The surface covered by this nanobody is a stretch of β-strands and adjoining loops on the DUF2963 domain-containing protein of Candidatus Phytoplasma solani. It mixes aromatic and aliphatic side chains with lysines, aspartates and asparagines.

Target sequence, possibly one domain of the protein: MVRPLKTINNQRRIKKMQKAKEYQTINYQSDGKTINFIEEFDPSTDKPVKTTFYQSDGTTVDYISEFDPSTRKIVKVTNFQQDGTTVDSISDFDPSTGKKVKTINYRSDGTIIDIFNF

Starting nanobody: QVQLVESGGGLVQAGGSLRLSCAASGYTLSDYGMGWFRQAPGKEREGVAAMRWSGGSTLYADSVKGRFTISRDKGKNTVYLQMDSLKPEDTATYYCAAEDAVSVRRSRPHWGQGTQVTVSS

Predicted structure:
């Protein structure tokens, strides 16, 4: 059964109450099948808290953005190496300015290359 | 691509002063953080001072607060480190670095080749 635009919003709420996956949305690449990114929401506020971006294969993680729940601004980004599991860098952001305050860069063996404080 | 060239290092007696310069070329730095780092023999490289190119707050390592001052001249595309009341413990190779302060995507700092500062007692 096709639902109107207002019913679409109600369907999302109902899906959230019925299934844990209702707190996520999936965005696809241009082929409509390969995942581009997944957004996760705070179930109490219905606001974004985390977005996972995938590489072109749609299965290997590229980077993860985390959001401040009150301001909805990015507060942390974790970039992964080509394998999608080894951390390449972690950047902390000031939610009031949207700018980096600290970046830790890692070698492929997990040791720290450098720390840049802004 | 940003290129950074440090100058102004040398030999100085304890209590003396030096001014380091870091000339930047290549790209507009408007969304970059600029930093000075140092590395003594046998030690890890450590951050000394930082500022945003666009302005705002400055940061200093505790060991240099009140003695070192970071600044920039937009017209000359240059970052400075004024080092006063120098101590033998400040002896190191000093590096200028620039890192994109806004991009969520992976970035690495651009590094200069370094300038030697030697403080004799």
């Amino acid at each position: 059964m096709v639902r109107p635009l207002k019913t679409i919003n109600n369907q999302r709420r109902i899906k959230k109450m019925q299934k844990a996956k209702e707190y996520q949305t999936i965005n696809y690449q241009s082929d409509g099948k390969t995942i581009n990114f997944i957004e996760e929401f705070d179930p109490s506020t219905d606001k974004p808290v985390k977005t996972t971006f995938y590489q072109s294969d749609g299965t290997t993680v590229d980077y993860i953005s985390e959001f401040d729940p009150s301001t909805r601004k990015i507060v942390k980004v974790t970039n992964f190496q080509q394998d999608g599991t080894t951390v390449d860098s972690i950047s902390d952001f000031d939610p009031s300015t949207g700018k980096k305050v600290k970046t830790i860069n890692y070698r492929s063996d997990g040791t720290i290359i450098d720390i840049f404080n802004f | 691509q940003v290129q950074l060239v440090e100058s102004g290092g040398g030999l100085v007696q304890a209590g003396g002063s030096l001014r380091l310069s870091c000339a930047a070329s290549g790209y507009t730095l408007s969304d970059y953080g600029m930093g000075w780092f140092r590395q003594a023999p046998g030690k890890e490289r450590e951050g000394v001072a930082a500022m945003r190119w666009s302005g705002g707050s400055t940061l200093y390592a505790d060991s240099v607060k009140g003695r070192f001052t970071i600044s920039r001249d937009k017209g000359k595309n240059t970052v400075y480190l004024q080092m006063d009341s120098l101590k033998p413990e400040d002896t190191a190779t000093y590096y200028c670095a620039a890192e994109d302060a806004v991009s969520v995507r992976r970035s690495r700092p651009h590094w200069g080749q370094g300038t030697q500062v030697t403080v004799s007692s």

Residues are numbered sequentially along each chain, not by an antibody scheme. Every structure and outcome here comes from computer models of the interface, and nothing is measured. Each variant makes one swap in the current lead, which at first is the starting nanobody.

## R52E

Q: The binder's Arg52, in CDR2, hydrogen-bonds to the backbone of target Lys100 and lies against target Phe118. What does reversing its charge with R52E do?

A: It brings a large predicted loss, and the nanobody can no longer be placed reliably. Glutamate cannot donate a hydrogen bond to a backbone carbonyl as arginine can, which may be the cause.

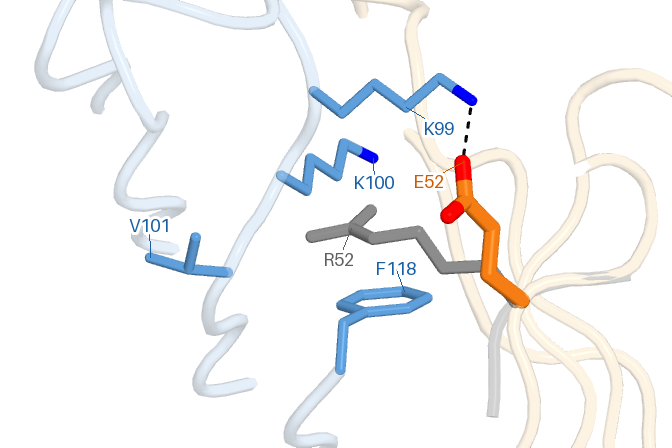
R52E, with the old side chain in gray, the new one in orange, and target Lys99, Lys100, Val101 and Phe118 in blue. These views use one predicted model apiece and draw its polar contacts as dashes; some don't hold up in repeat predictions, and the text doesn't count them.

## R52A

Q: Can a small, neutral residue, through R52A, stand in for that arginine beside target Lys100 and Phe118?

A: The predicted loss is again large, with no dependable binding mode. Since alanine fails too, the likely problem is the missing arginine, with its reach and hydrogen bonding, more than an added negative charge.

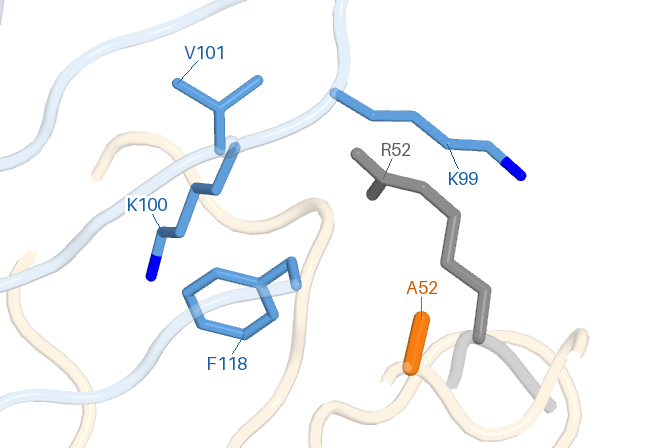
R52A near target Lys99, Lys100, Val101 and Phe118.

## V104F

Q: Val104 in CDR3 nestles among the target's Tyr63, Val77 and Phe93. How does the larger hydrophobic side chain of V104F fare?

A: This is a predicted loss, and the variant's position on the target is uncertain. The patch may accommodate a compact, branched side chain more easily than a ring.

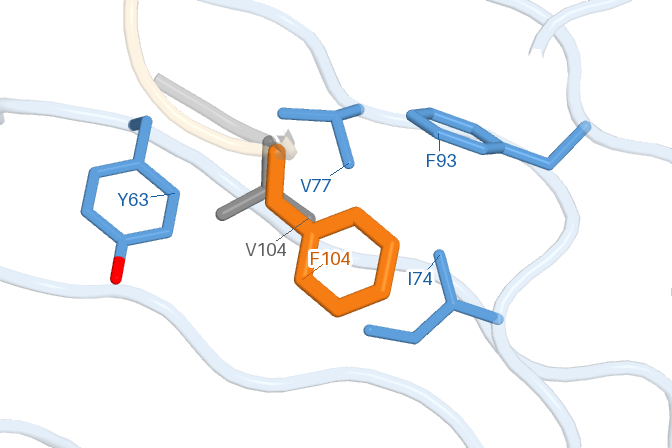
V104F among target Tyr63, Ile74, Val77 and Phe93.

## R108N

Q: Arg108 in CDR3 forms a salt bridge with target Asp88, and both touches and hydrogen-bonds to target Asn105. What follows from R108N, which keeps the position polar?

A: A large predicted loss follows, leaving no trustworthy arrangement of the complex. Asparagine can form hydrogen bonds, but it has no charge to offer the aspartate and probably too little reach.

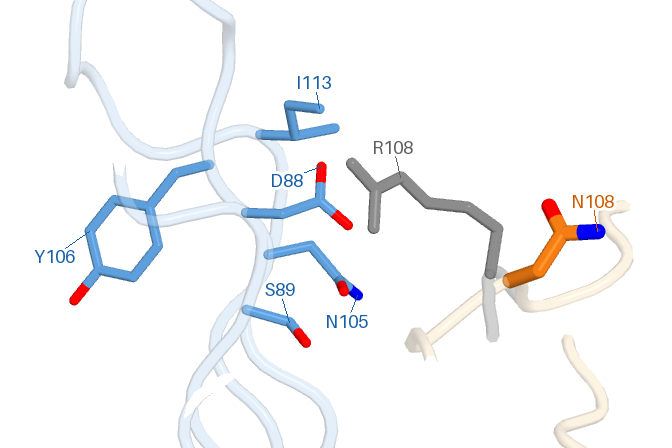
R108N, with the variant laid onto the earlier design's pose, near target Asp88, Ser89, Asn105, Tyr106 and Ile113.

## G33M

Q: Gly33 in CDR1 only grazes the target's Phe116 and Phe118. What happens when G33M supplies a flexible, hydrophobic side chain?

A: The variant shows a large predicted loss, and its docking is unresolved. Methionine often suits aromatic neighbours, but there may be no room for it here.

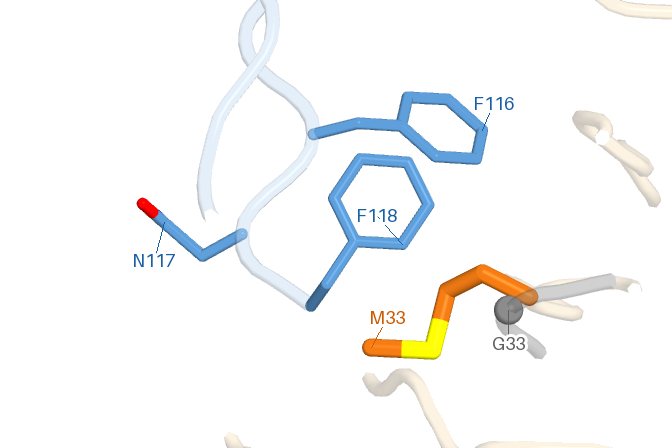
G33M beside target Phe116, Asn117 and Phe118.

## G33A

Q: G33A adds just a methyl group to the same glycine, at the fringe of target Phe116 and Phe118. How does this smaller step turn out?

A: Even this gives a large predicted loss, with no clear placement. Together, the two swaps suggest that the position needs glycine, either for its size or for the backbone shapes it allows.

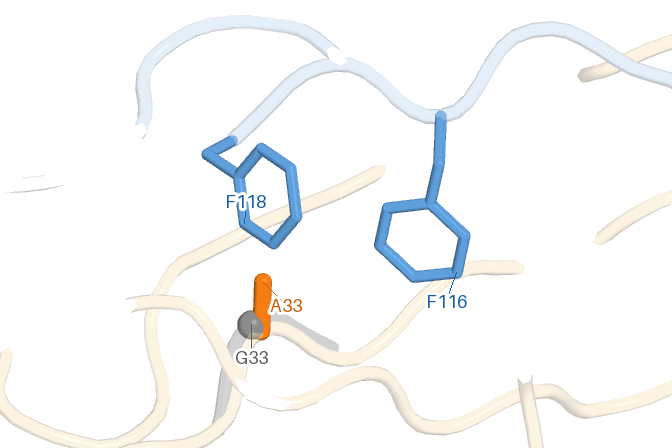
G33A beside target Phe116 and Phe118.

## R105S

Q: The binder's Arg105, in CDR3, makes a salt bridge with target Asp62 and rests against target Tyr63. What comes of shortening it with R105S?

A: The result is a large predicted loss, and the modelled complex becomes unreliable. Serine has no positive charge and is presumably too short to cover the tyrosine ring.

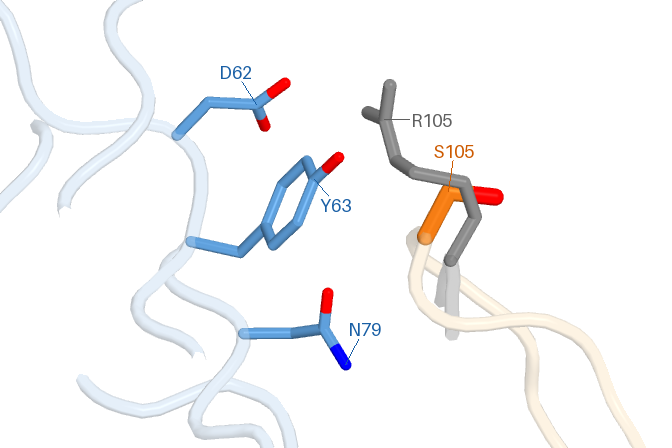
R105S near target Asp62, Tyr63 and Asn79.

## E99W

Q: The binder's Glu99, in CDR3, forms a salt bridge with target Lys100, hydrogen-bonds to target Thr103, and touches that threonine and target Phe116 and Phe118. How does E99W suit these mixed surroundings?

A: Poorly, with a large predicted loss and no settled orientation on the target. Tryptophan's fused rings may be too bulky or awkwardly shaped for the space.

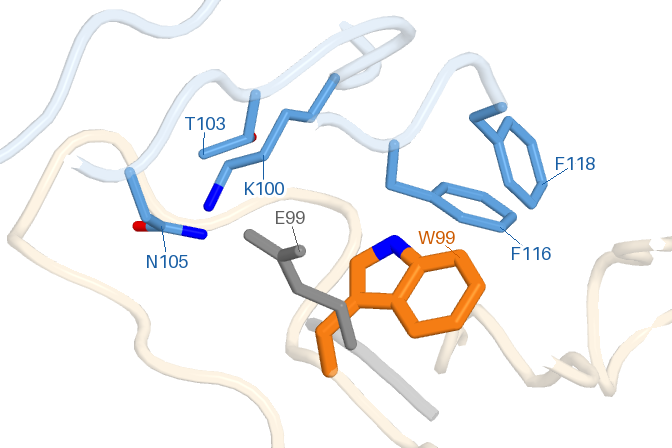
E99W among target Lys100, Thr103, Asn105, Phe116 and Phe118.

## D100S

Q: The binder's Asp100, in CDR3, hydrogen-bonds through its backbone to the target's Lys100. Does changing its side chain with D100S matter?

A: It does: there is a predicted gain, and this variant becomes the current lead. Ser100 keeps the backbone bond, while Asp31 in CDR1 acquires a salt bridge with target Lys99. Removing a negative charge that has no partner on the target may let the loops settle more favourably, so the benefit looks indirect.

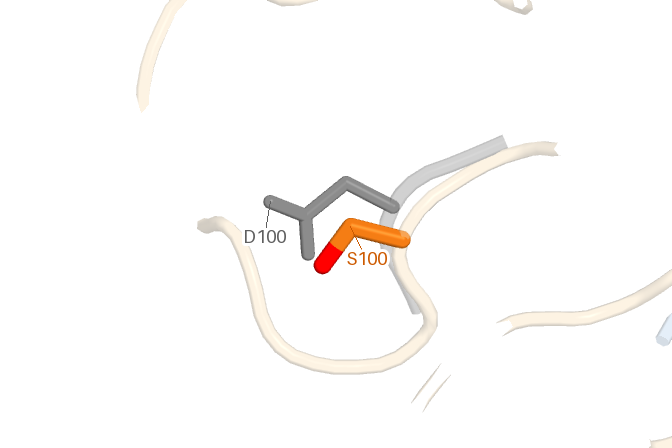
D100S, with no target residue close enough to be drawn.

## R105S alongside Ser100

Q: In the current lead, binder Arg105 still pairs with target Asp62 and leans on target Tyr63. Does R105S behave differently now that Ser100 is present?

A: No, the predicted loss is large once more, and the binding geometry is in doubt. The need for arginine's length or charge appears to hold in both backgrounds.

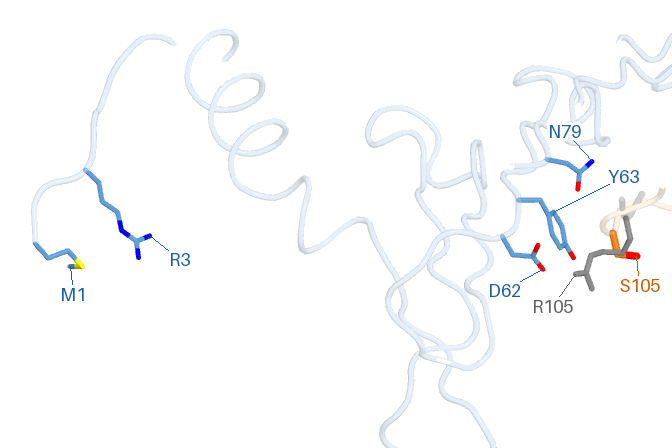
R105S with target Met1, Arg3, Asp62, Tyr63 and Asn79.

## R106P

Q: Arg106 in CDR3 now forms a salt bridge with target Asp62, touches target Asn79 and Asp88, and hydrogen-bonds to the backbone of target Phe80. Its own backbone bonds to that same Asn79. What does stiffening the loop with R106P do?

A: It causes a large predicted loss, and no convincing complex emerges. Proline removes the charged side chain and the backbone NH while restricting the loop's shape, and any of these could be responsible.

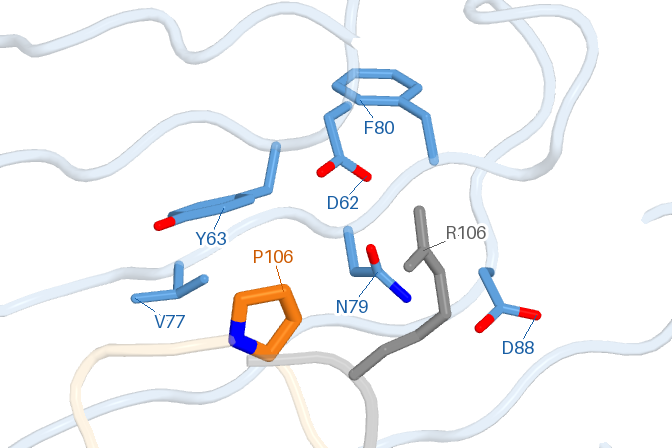
R106P near target Asp62, Tyr63, Val77, Asn79, Phe80 and Asp88.

## S107R

Q: Ser107 in CDR3 makes only glancing contact with target Lys100 and Asn105. What is the effect of another arginine in this stretch, through S107R?

A: The effect is a large predicted loss, with the nanobody's placement uncertain. A long, positive side chain may crowd the loop or be repelled by the target lysine and the neighbouring binder arginines.

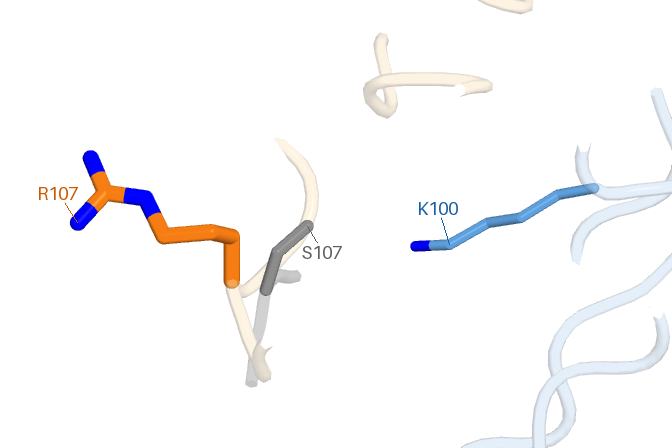
S107R beside target Lys100.

## A97V

Q: Ala97, at the base of CDR3, just brushes target Phe116. How does the extra hydrophobic bulk of A97V play out?

A: It ends in a predicted loss. Val97 does make fuller contact with Phe116, but binder Pro109 loses its contact with that ring. The branched side chain may disturb the packing around it.

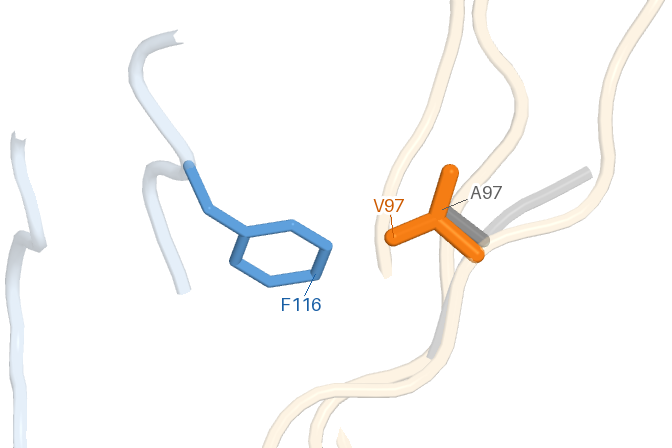
A97V beside target Phe116.

## E99Y

Q: Binder Glu99 still has its salt bridge to target Lys100, its hydrogen bond to target Thr103 and its contacts with target Phe116 and Phe118. What does E99Y make of this site?

A: A predicted gain results, and the swap joins D100S in the current lead. Tyr99 lies against target Thr103, Phe116 and Phe118 and hydrogen-bonds to target Asn105. Elsewhere, binder Val104 regains contact with target Tyr63, while binder Pro109 parts from Phe116.

The salt bridge thus seems dispensable. Tyrosine probably fits where tryptophan does not because it offers a smaller aromatic face with a hydroxyl at its tip.

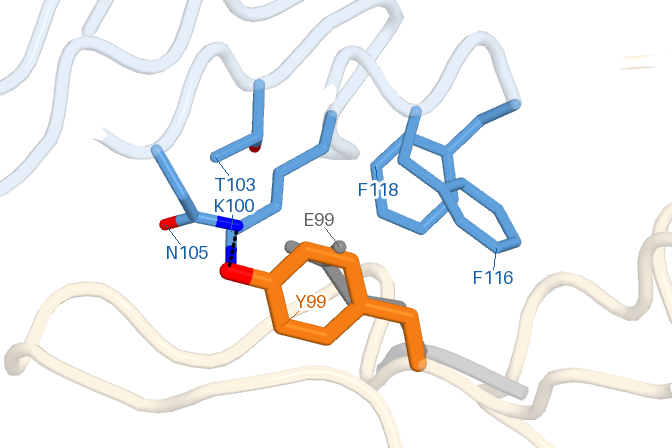
E99Y among target Lys100, Thr103, Asn105, Phe116 and Phe118.

## G35F

Q: Gly35 in CDR1 scarcely reaches target Phe116. What happens when G35F puts a whole ring there?

A: The swap earns a predicted gain and is carried into the current lead. Phe35 meets both Phe116 and Phe118 of the target, and binder Ala97, Pro109 and Trp111 close in on Phe116 too. Some packing is lost, between binder Arg106 and target Asn79, binder Arg108 and target Asn105, and binder Trp111 and target Asp114. The ring likely fills a gap and completes an aromatic cluster that outweighs those losses.

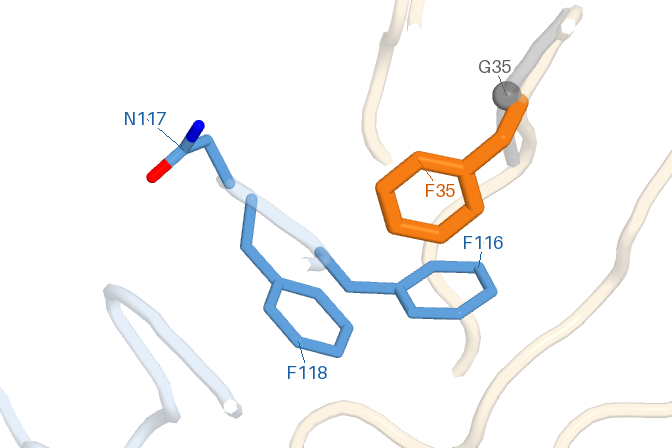
G35F beside target Phe116, Asn117 and Phe118.

## S103R

Q: The binder's Ser103, in CDR3, hydrogen-bonds to target Lys100. How does the long, charged side chain of S103R compare?

A: The prediction is essentially unchanged, so the current lead keeps serine. Arg103 bonds to Lys100 through its backbone, binder Arg106 regains contact with target Asn79, and binder Asp31 loses its salt bridge with target Lys99. These shifts may roughly cancel.

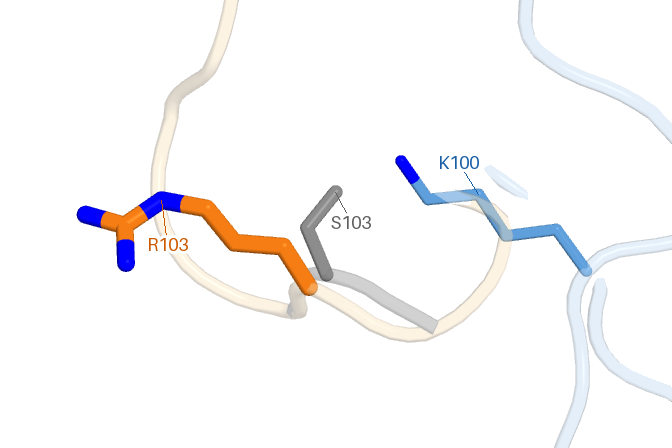
S103R beside target Lys100.

## A97Y

Q: With Phe35 in place, binder Ala97 sits against target Phe116. What does A97Y, a further ring in this cluster, bring?

A: It brings a large predicted loss. Tyr97 still touches Phe116, and binder Arg106 picks up contact with target Asn79, so the contacts do not explain the result. Crowding is a plausible guess, since valine also loses here.

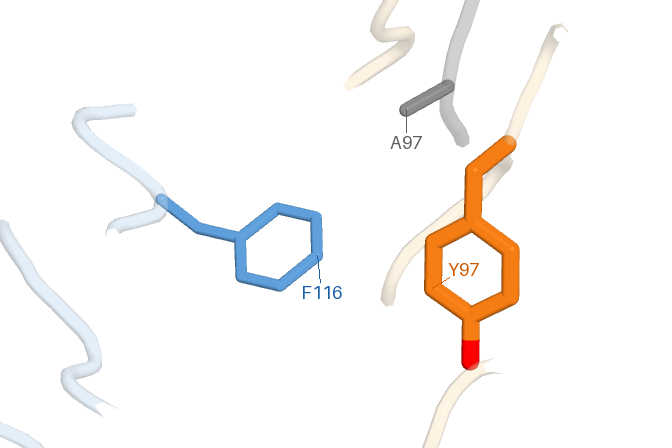
A97Y beside target Phe116.

## The resulting design

The best design overall carries G35F, E99Y and D100S. It shows a large predicted gain over the starting nanobody, and its interface is modelled with confidence.

Final sequence: QVQLVESGGGLVQAGGSLRLSCAASGYTLSDYGMFWFRQAPGKEREGVAAMRWSGGSTLYADSVKGRFTISRDKGKNTVYLQMDSLKPEDTATYYCAAYSAVSVRRSRPHWGQGTQVTVSS

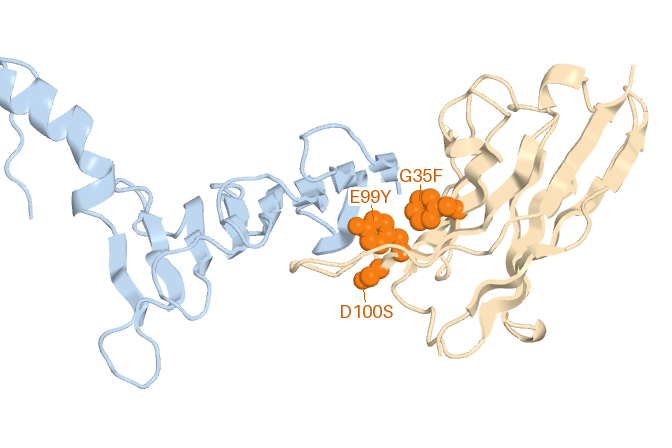
The whole final complex, with the target in pale blue, the binder in pale orange and the side chains that differ from the start as orange spheres.

## What this target wants from a binder

The predictions favour a close-fitting, largely hydrophobic enclosure around the target's Phe116 and Phe118. On the binder, Phe35 and Tyr99 reach both rings, the tyrosine also bonding to target Asn105, while Phe37, Ala97, Pro109 and Trp111 surround Phe116.

They also favour keeping the binder's interface arginines: Arg52 at the backbone of target Lys100, Arg105 against target Tyr63, and Arg106 and Arg108 paired with target Asp88. A compact hydrophobic residue such as valine suits binder position 104, beside target Tyr63 and Val77. At binder position 100, where the backbone makes the contact, neutral serine is preferred to aspartate.

The swaps to avoid, by these predictions, are those that remove one of those arginines, add one at binder position 107, or put bulk where space seems short. That means leaving the binder's Gly33 and Ala97 small, and avoiding tryptophan at 99 and phenylalanine at 104. Nearness to the target's rings is not enough to justify a larger side chain: binder positions 33 and 35 both start as glycines beside them, yet only 35 is predicted to gain from growing.